The target was a MoaD/ThiS family protein from Eubacteriales.

Target sequence: MALIRFLAPFNKITKVDSLQLDVKSIREMAGELVNIFGKEMDVILNKEGELSPGIVILVNRRNAHTLKGADTVLQEDSEVIIVPYIYGG

Starting minibinder sequence: SSYEEFSRAVLVIYDLAEKRNSSETVVREIKKFNGLSKKERRRLLYALKNIYESFGLDFEEAKKLYLQ

In silico complex, binder last:
């Protein structure tokens, strides 16, 4: 199972700092987060189904944007950290 | 600068904050990233805020140091 870590403000939506999910890609993770936590988590992917440019997703300490984006593979021991950074205001 | 350098700076904040390093240490280390654009430095400030809030740390001191 992949370990998903939520930073502010996402941890206010999920009400937890982390969650283990049985998902095989960032795309699958994004869909499952919406299924579990609702529309407020529908910010990981844009309308074309690609990673939002306003969020850094670190998969085992590497930026998913430099890997395969939404199609980045998650393994049983993968750690995923979701870091929003466009909300500067 | 690139997503790679920005991502390394974000990771440095995350690791140092998780281990409860001082804000002086955190800011000193992220200021070593000289290849960040003006936009990326602004975004890094918000990453710093979000990480600090997630760990219950005092962002105001770190903000002051970063903006020097």
């Amino acid at each position: 199972m992949a370990l998903i870590r939520f930073l502010a403000p996402f941890n206010k939506i999920t009400k937890v700092d982390s969650l283990q999910l049985d998902v095989k890609s960032i795309r699958e993770m994004a869909g499952e987060l919406v299924n579990i936590f609702g529309k407020e988590m529908d910010v990981i992917l844009n309308k074309e189904g690609e990673l939002s440019p306003g969020i850094v997703i670190l998969v085992n300490r590497r930026n998913a944007h430099t890997l395969k984006g939404a199609d980045t593979v998650l393994q049983e021991d993968s750690e995923v950290i979701i870091v929003p950074y466009i909300y500067g205001g | 600068s690139s997503y790679e350098e920005f991502s390394r700076a974000v990771l440095v904040i995350y690791d140092l904050a998780e281990k409860r390093n001082s804000s002086e240490t955190v800011v000193r280390e992220i200021k070593k990233f000289n290849g960040l654009s003006k936009k990326e430095r602004r975004r890094l400030l918000y990453a710093l805020k979000n990480i600090y809030e997630s760990f219950g740390l005092d962002f105001e001191e770190a903000k002051k140091l970063y903006l020097q």

All structures and changes in binding described here were predicted, not measured.

## Round 1: L11→S and R43→I

The binder mutations L11→S and R43→I together made the modelled interface deteriorate. L11 in helix 1 had rested against target R61, and R43 in helix 3 against target Y85 and I86. The variant could not be placed reliably, and neither mutation could be blamed alone. The starting design remained the parent sequence.

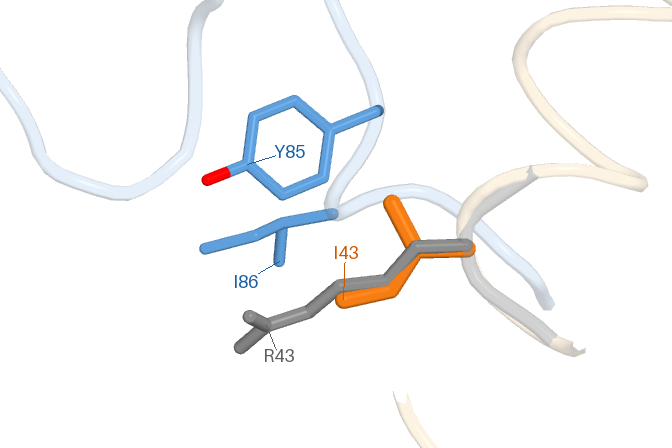
R43→I overlaid on the earlier pose near target Y85 and I86, with the old side chain gray, the new one orange and target residues blue. Each close-up shows one of several predicted models, with close polar atoms joined by dashes; the text follows the consensus of the predictions, so the two can differ.

## Round 2: Y46→G

With Y46→G in helix 3, the modelled interface improved, and the mutation entered the parent sequence. Tyrosine had leaned on target Y87, whereas glycine only grazed target P84, Y85 and Y87. Removing the ring may have given this stretch of the target room to settle against the helix.

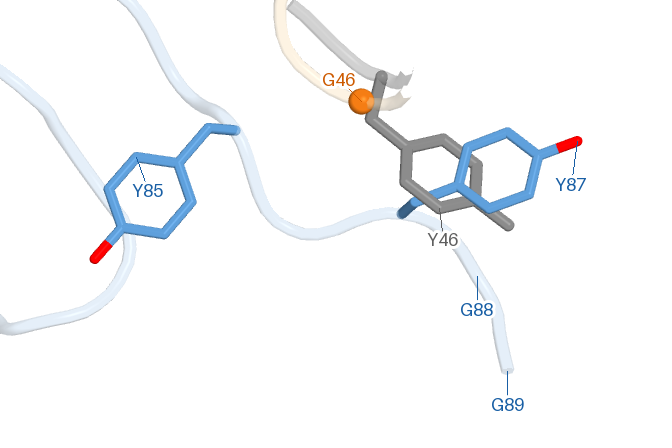
Y46→G beside target Y85, Y87, G88 and G89.

## Round 3: S7→Y and N50→L

Combining S7→Y with N50→L caused a sharp deterioration and left no dependable pose. S7 in helix 1 had touched target N63, while N50 in helix 3 had met target A8 and hydrogen-bonded to the backbone of target P84. A leucine side chain cannot form that bond, though the bulky tyrosine could also have been responsible.

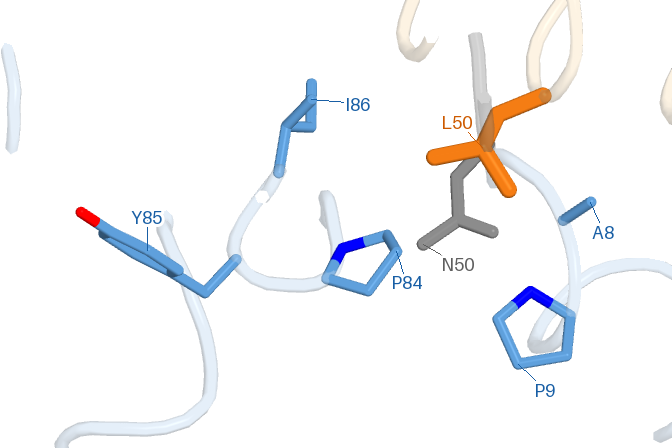
N50→L among target A8, P9, P84, Y85 and I86.

## Round 4: S7→R

On its own, S7→R made the modelled interface deteriorate severely. Serine had fitted against target N63, but the arginine variant had no reliable placement. Both large replacements at this position accompanied heavy losses, suggesting that space was limited.

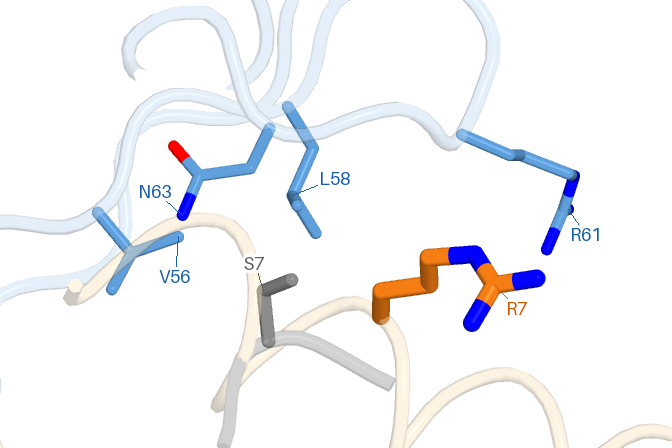
S7→R overlaid on the earlier pose, with target V56, L58, R61 and N63.

## Round 5: F59→H

F59→H in helix 4 left the modelled interface essentially unchanged and was not kept. Phenylalanine had only brushed target Y87, and histidine found no steady partner. Binder Y14 and E18 gained contacts with target R61, as did binder E53 with target A8, without net benefit.

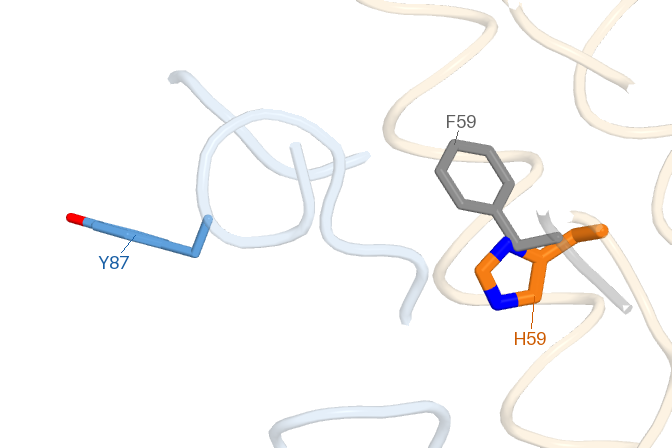
F59→H near target Y87.

## Round 6: Y3→E and R43→N

The pair Y3→E and R43→N improved the modelled interface greatly, and both joined the parent sequence. The partners stayed the same: position 3 in helix 1 lay against target H65, and position 43 against target Y85. Glutamate may have offered histidine a better polar partner, and compact asparagine may have fitted the tyrosine more easily, but their contributions were not separated.

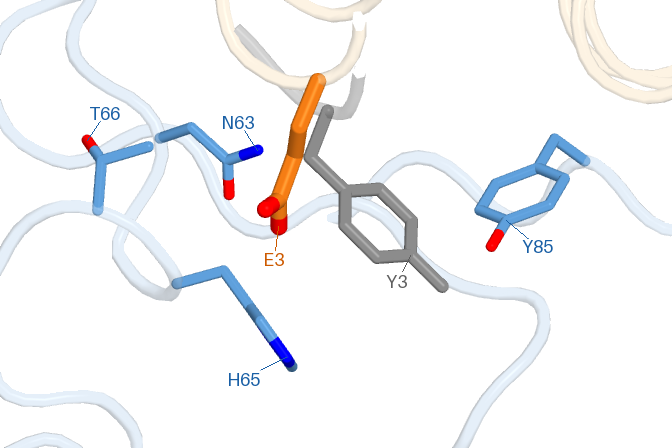
Y3→E with target N63, H65, T66 and Y85.

## Round 7: S1→D and N43→R

When S1→D accompanied the reversion N43→R, the modelled interface deteriorated. Neither residue at the binder's N-terminus held a steady target contact, and both residues at position 43 touched target Y85. The result was consistent with a preference for asparagine, although an effect of D1 could not be excluded.

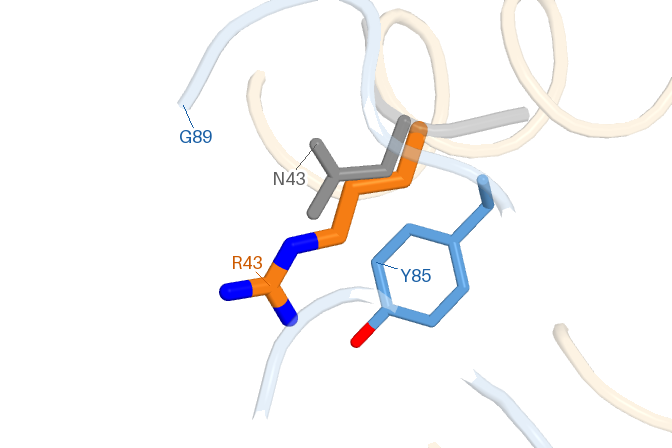
N43→R near target Y85 and G89.

## Round 8: G46→A

G46→A led to a deterioration of the modelled interface. The added methyl group reached target Y85, and binder E18 gained a salt bridge to target R61. However, target Y87 lost its packing with binder K49 and F59 and its hydrogen bond with binder K63. Even a small side chain apparently disturbed the seating of that ring.

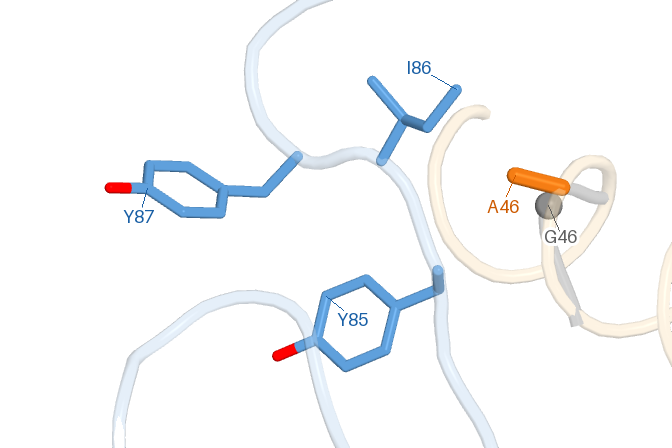
G46→A beside target Y85, I86 and Y87.

## Round 9: V26→T

After V26→T in helix 2, the modelled interface deteriorated markedly. Valine had made no steady target contact, so lost contacts did not explain why the variant lacked a trustworthy pose. Exchanging a methyl for a hydroxyl may have unsettled the binder's own fold.

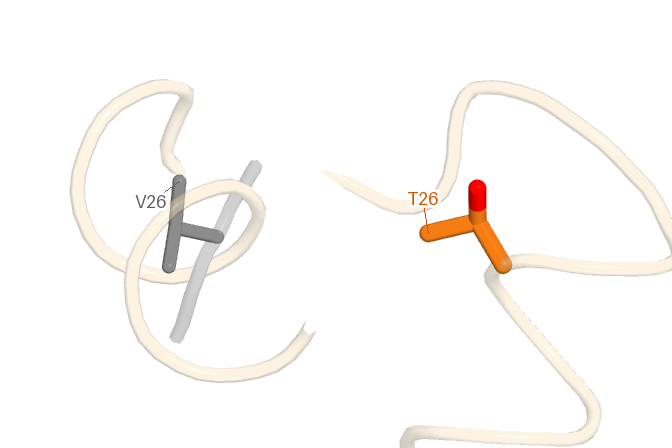
V26→T overlaid on the earlier pose, with no target residue close enough to draw.

## Round 10: F6→N and K49→E

Together, F6→N and K49→E produced a large deterioration. In helix 1, F6 had covered target V56 and Y85, whereas N6 hydrogen-bonded to that tyrosine. In helix 3, K49 had lain against target Y87, whereas E49 bonded to the backbone of target G88 and G89. The new hydrogen bonds, even with contacts gained elsewhere, seemingly failed to repay the lost nonpolar packing. Neither mutation was tested alone.

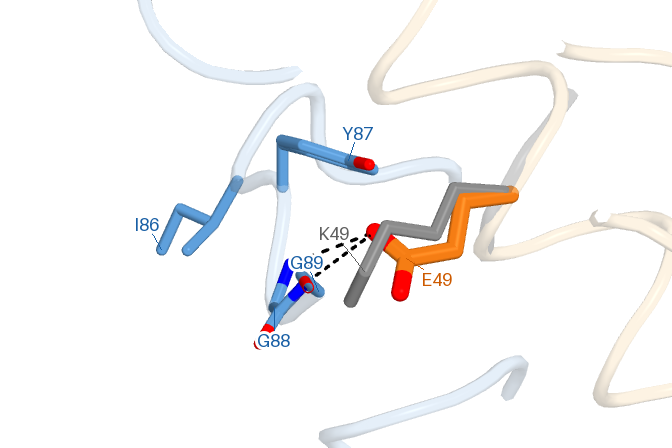
K49→E with target I86, Y87, G88 and G89.

## Round 11: G46→Y

The reversion G46→Y made the modelled interface deteriorate steeply. Tyrosine touched every target residue from P84 to Y87, and binder Y14 and E18 gained contacts with target R61. Yet, as with alanine, binder K49, F59 and K63 all lost hold of target Y87. Open space at position 46 thus appeared more valuable than direct contact.

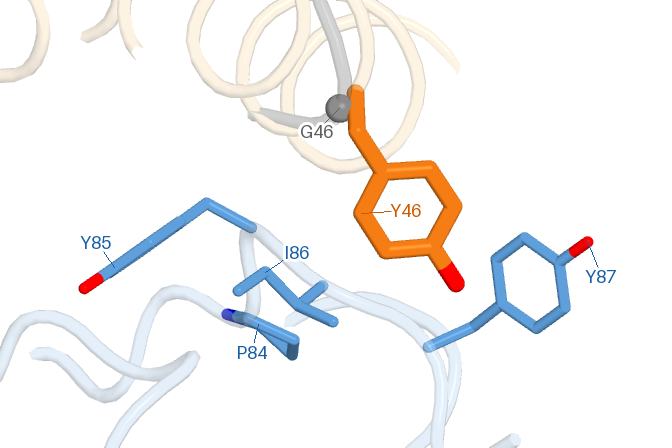
G46→Y against target P84, Y85, I86 and Y87.

## Round 12: A47→S

With A47→S in helix 3, the modelled interface deteriorated substantially. Alanine had lightly touched target V83, P84 and Y85. Serine still skimmed the valine and tyrosine, and binder E18 gained a salt bridge to target R61. These shifts explained little, but a hydroxyl may have been costly to bury in such nonpolar surroundings.

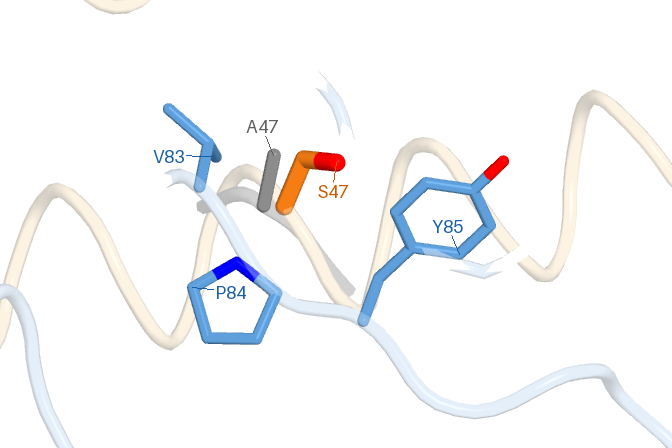
A47→S near target V83, P84 and Y85.

## Round 13: N43→S

N43→S caused the modelled interface to deteriorate. Both side chains met target Y85, so the contacts offered no clear reason. Taken with the arginine variants, the result suggested that a medium-sized amide suited this ring better than a shorter or much longer side chain.

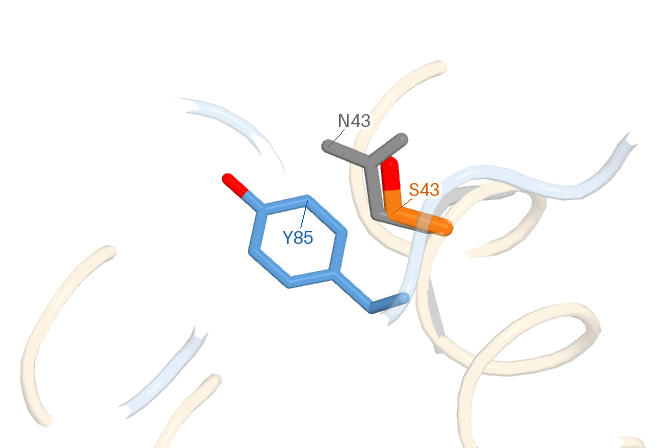
N43→S beside target Y85.

## Round 14: E18→K

The charge reversal E18→K in helix 1 improved the modelled interface and was carried into the parent sequence. Glutamate had held no steady target contact, while lysine lay near target R5, a like charge that would ordinarily repel it. Its own surroundings therefore did not explain the gain. Binder E3 newly touched target T66, perhaps reflecting a small adjustment of the helix.

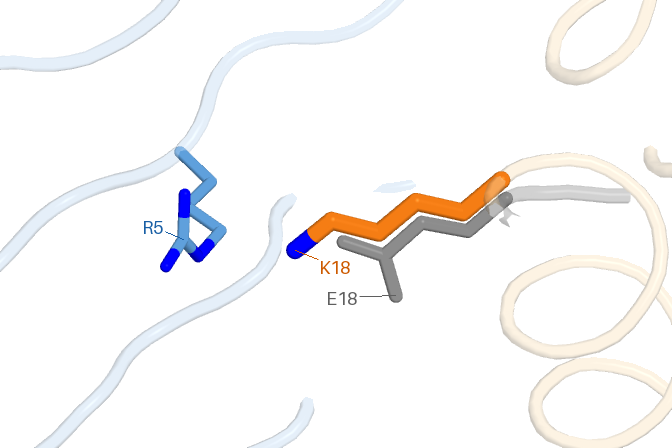
E18→K near target R5.

## Round 15: Y14→W

Y14→W in helix 1 brought a pronounced deterioration of the modelled interface. Tyrosine had rested on target L7 and I81, and tryptophan kept both while also reaching target R5. The larger ring may have fitted this hydrophobic patch less well despite its wider reach.

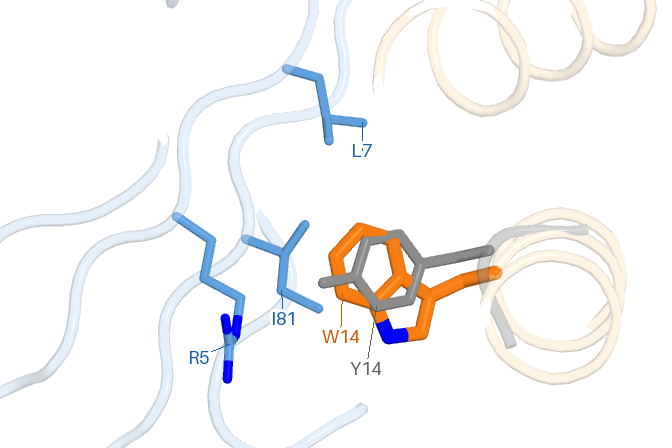
Y14→W with target R5, L7 and I81.

## Round 16: A47→M and E53→M

With A47→M and E53→M, both in helix 3, the modelled interface deteriorated strongly. M47 pressed against target V56, V83 and Y85, where alanine had made only glancing contact, while position 53 still just brushed target A8. Binder E3 lost its hydrogen bond and packing with target H65, and binder F6 lost target Y85. Crowding by M47 was a plausible cause, though it was not isolated.

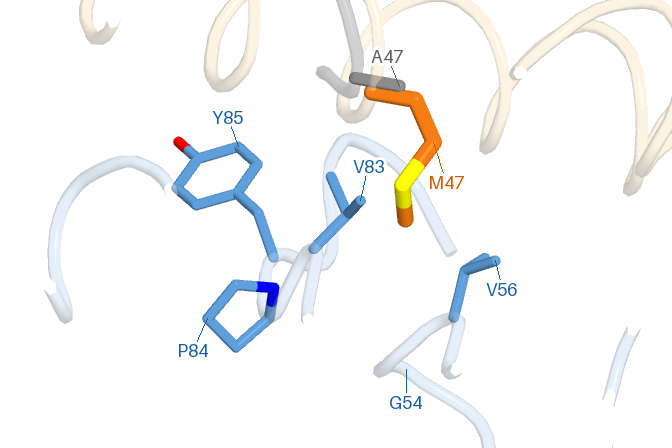
A47→M among target G54, V56, V83, P84 and Y85.

## The final design

The best design came from round 14 and carried Y3→E, E18→K, R43→N and Y46→G. Its modelled interface was confidently predicted and greatly improved over the start.

Final sequence: SSEEEFSRAVLVIYDLAKKRNSSETVVREIKKFNGLSKKERRNLLGALKNIYESFGLDFEEAKKLYLQ

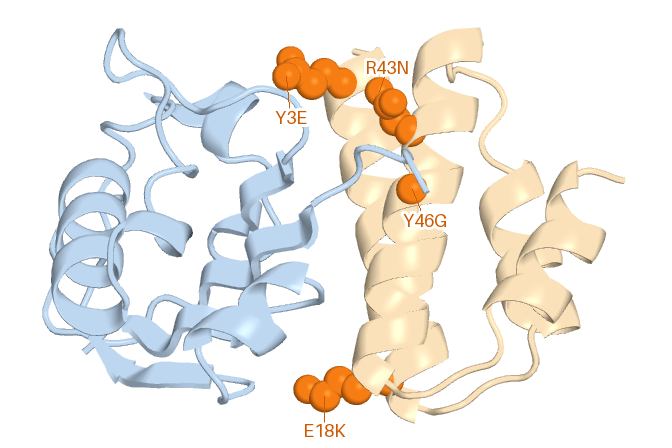
The final complex, with the target pale blue, the binder pale orange and side chains that differ from the start as orange spheres.

The predictions favored a binder that covered the target's nonpolar surface with helices 1 and 3. Aromatic F6 lay on target V56 and Y85, and Y14 on target L7 and I81. Aliphatic V10 and I51 met target V83, and L11 met target L58 and R61. Polar side chains supplied directional links: E3 to target H65, D15 to target R61, and N50 and S54 to the backbone of target P84 and A8, respectively. Many of these roles were inferred from the structure without a test by single mutation.

The predictions also favored restraint in size: serine at binder position 7, asparagine at 43, alanine at 47 and glycine at 46, which apparently let binder L45, K49, F59 and K63 gather around target Y87. Lysine was preferred to glutamate at 18, for unclear reasons. They disfavored bulk at 7, tryptophan at 14, either side chain tried at 46, and a hydroxyl at 47 or, away from the interface, at 26. Extra contacts were a poor trade when they displaced the existing packing around target Y85 and Y87.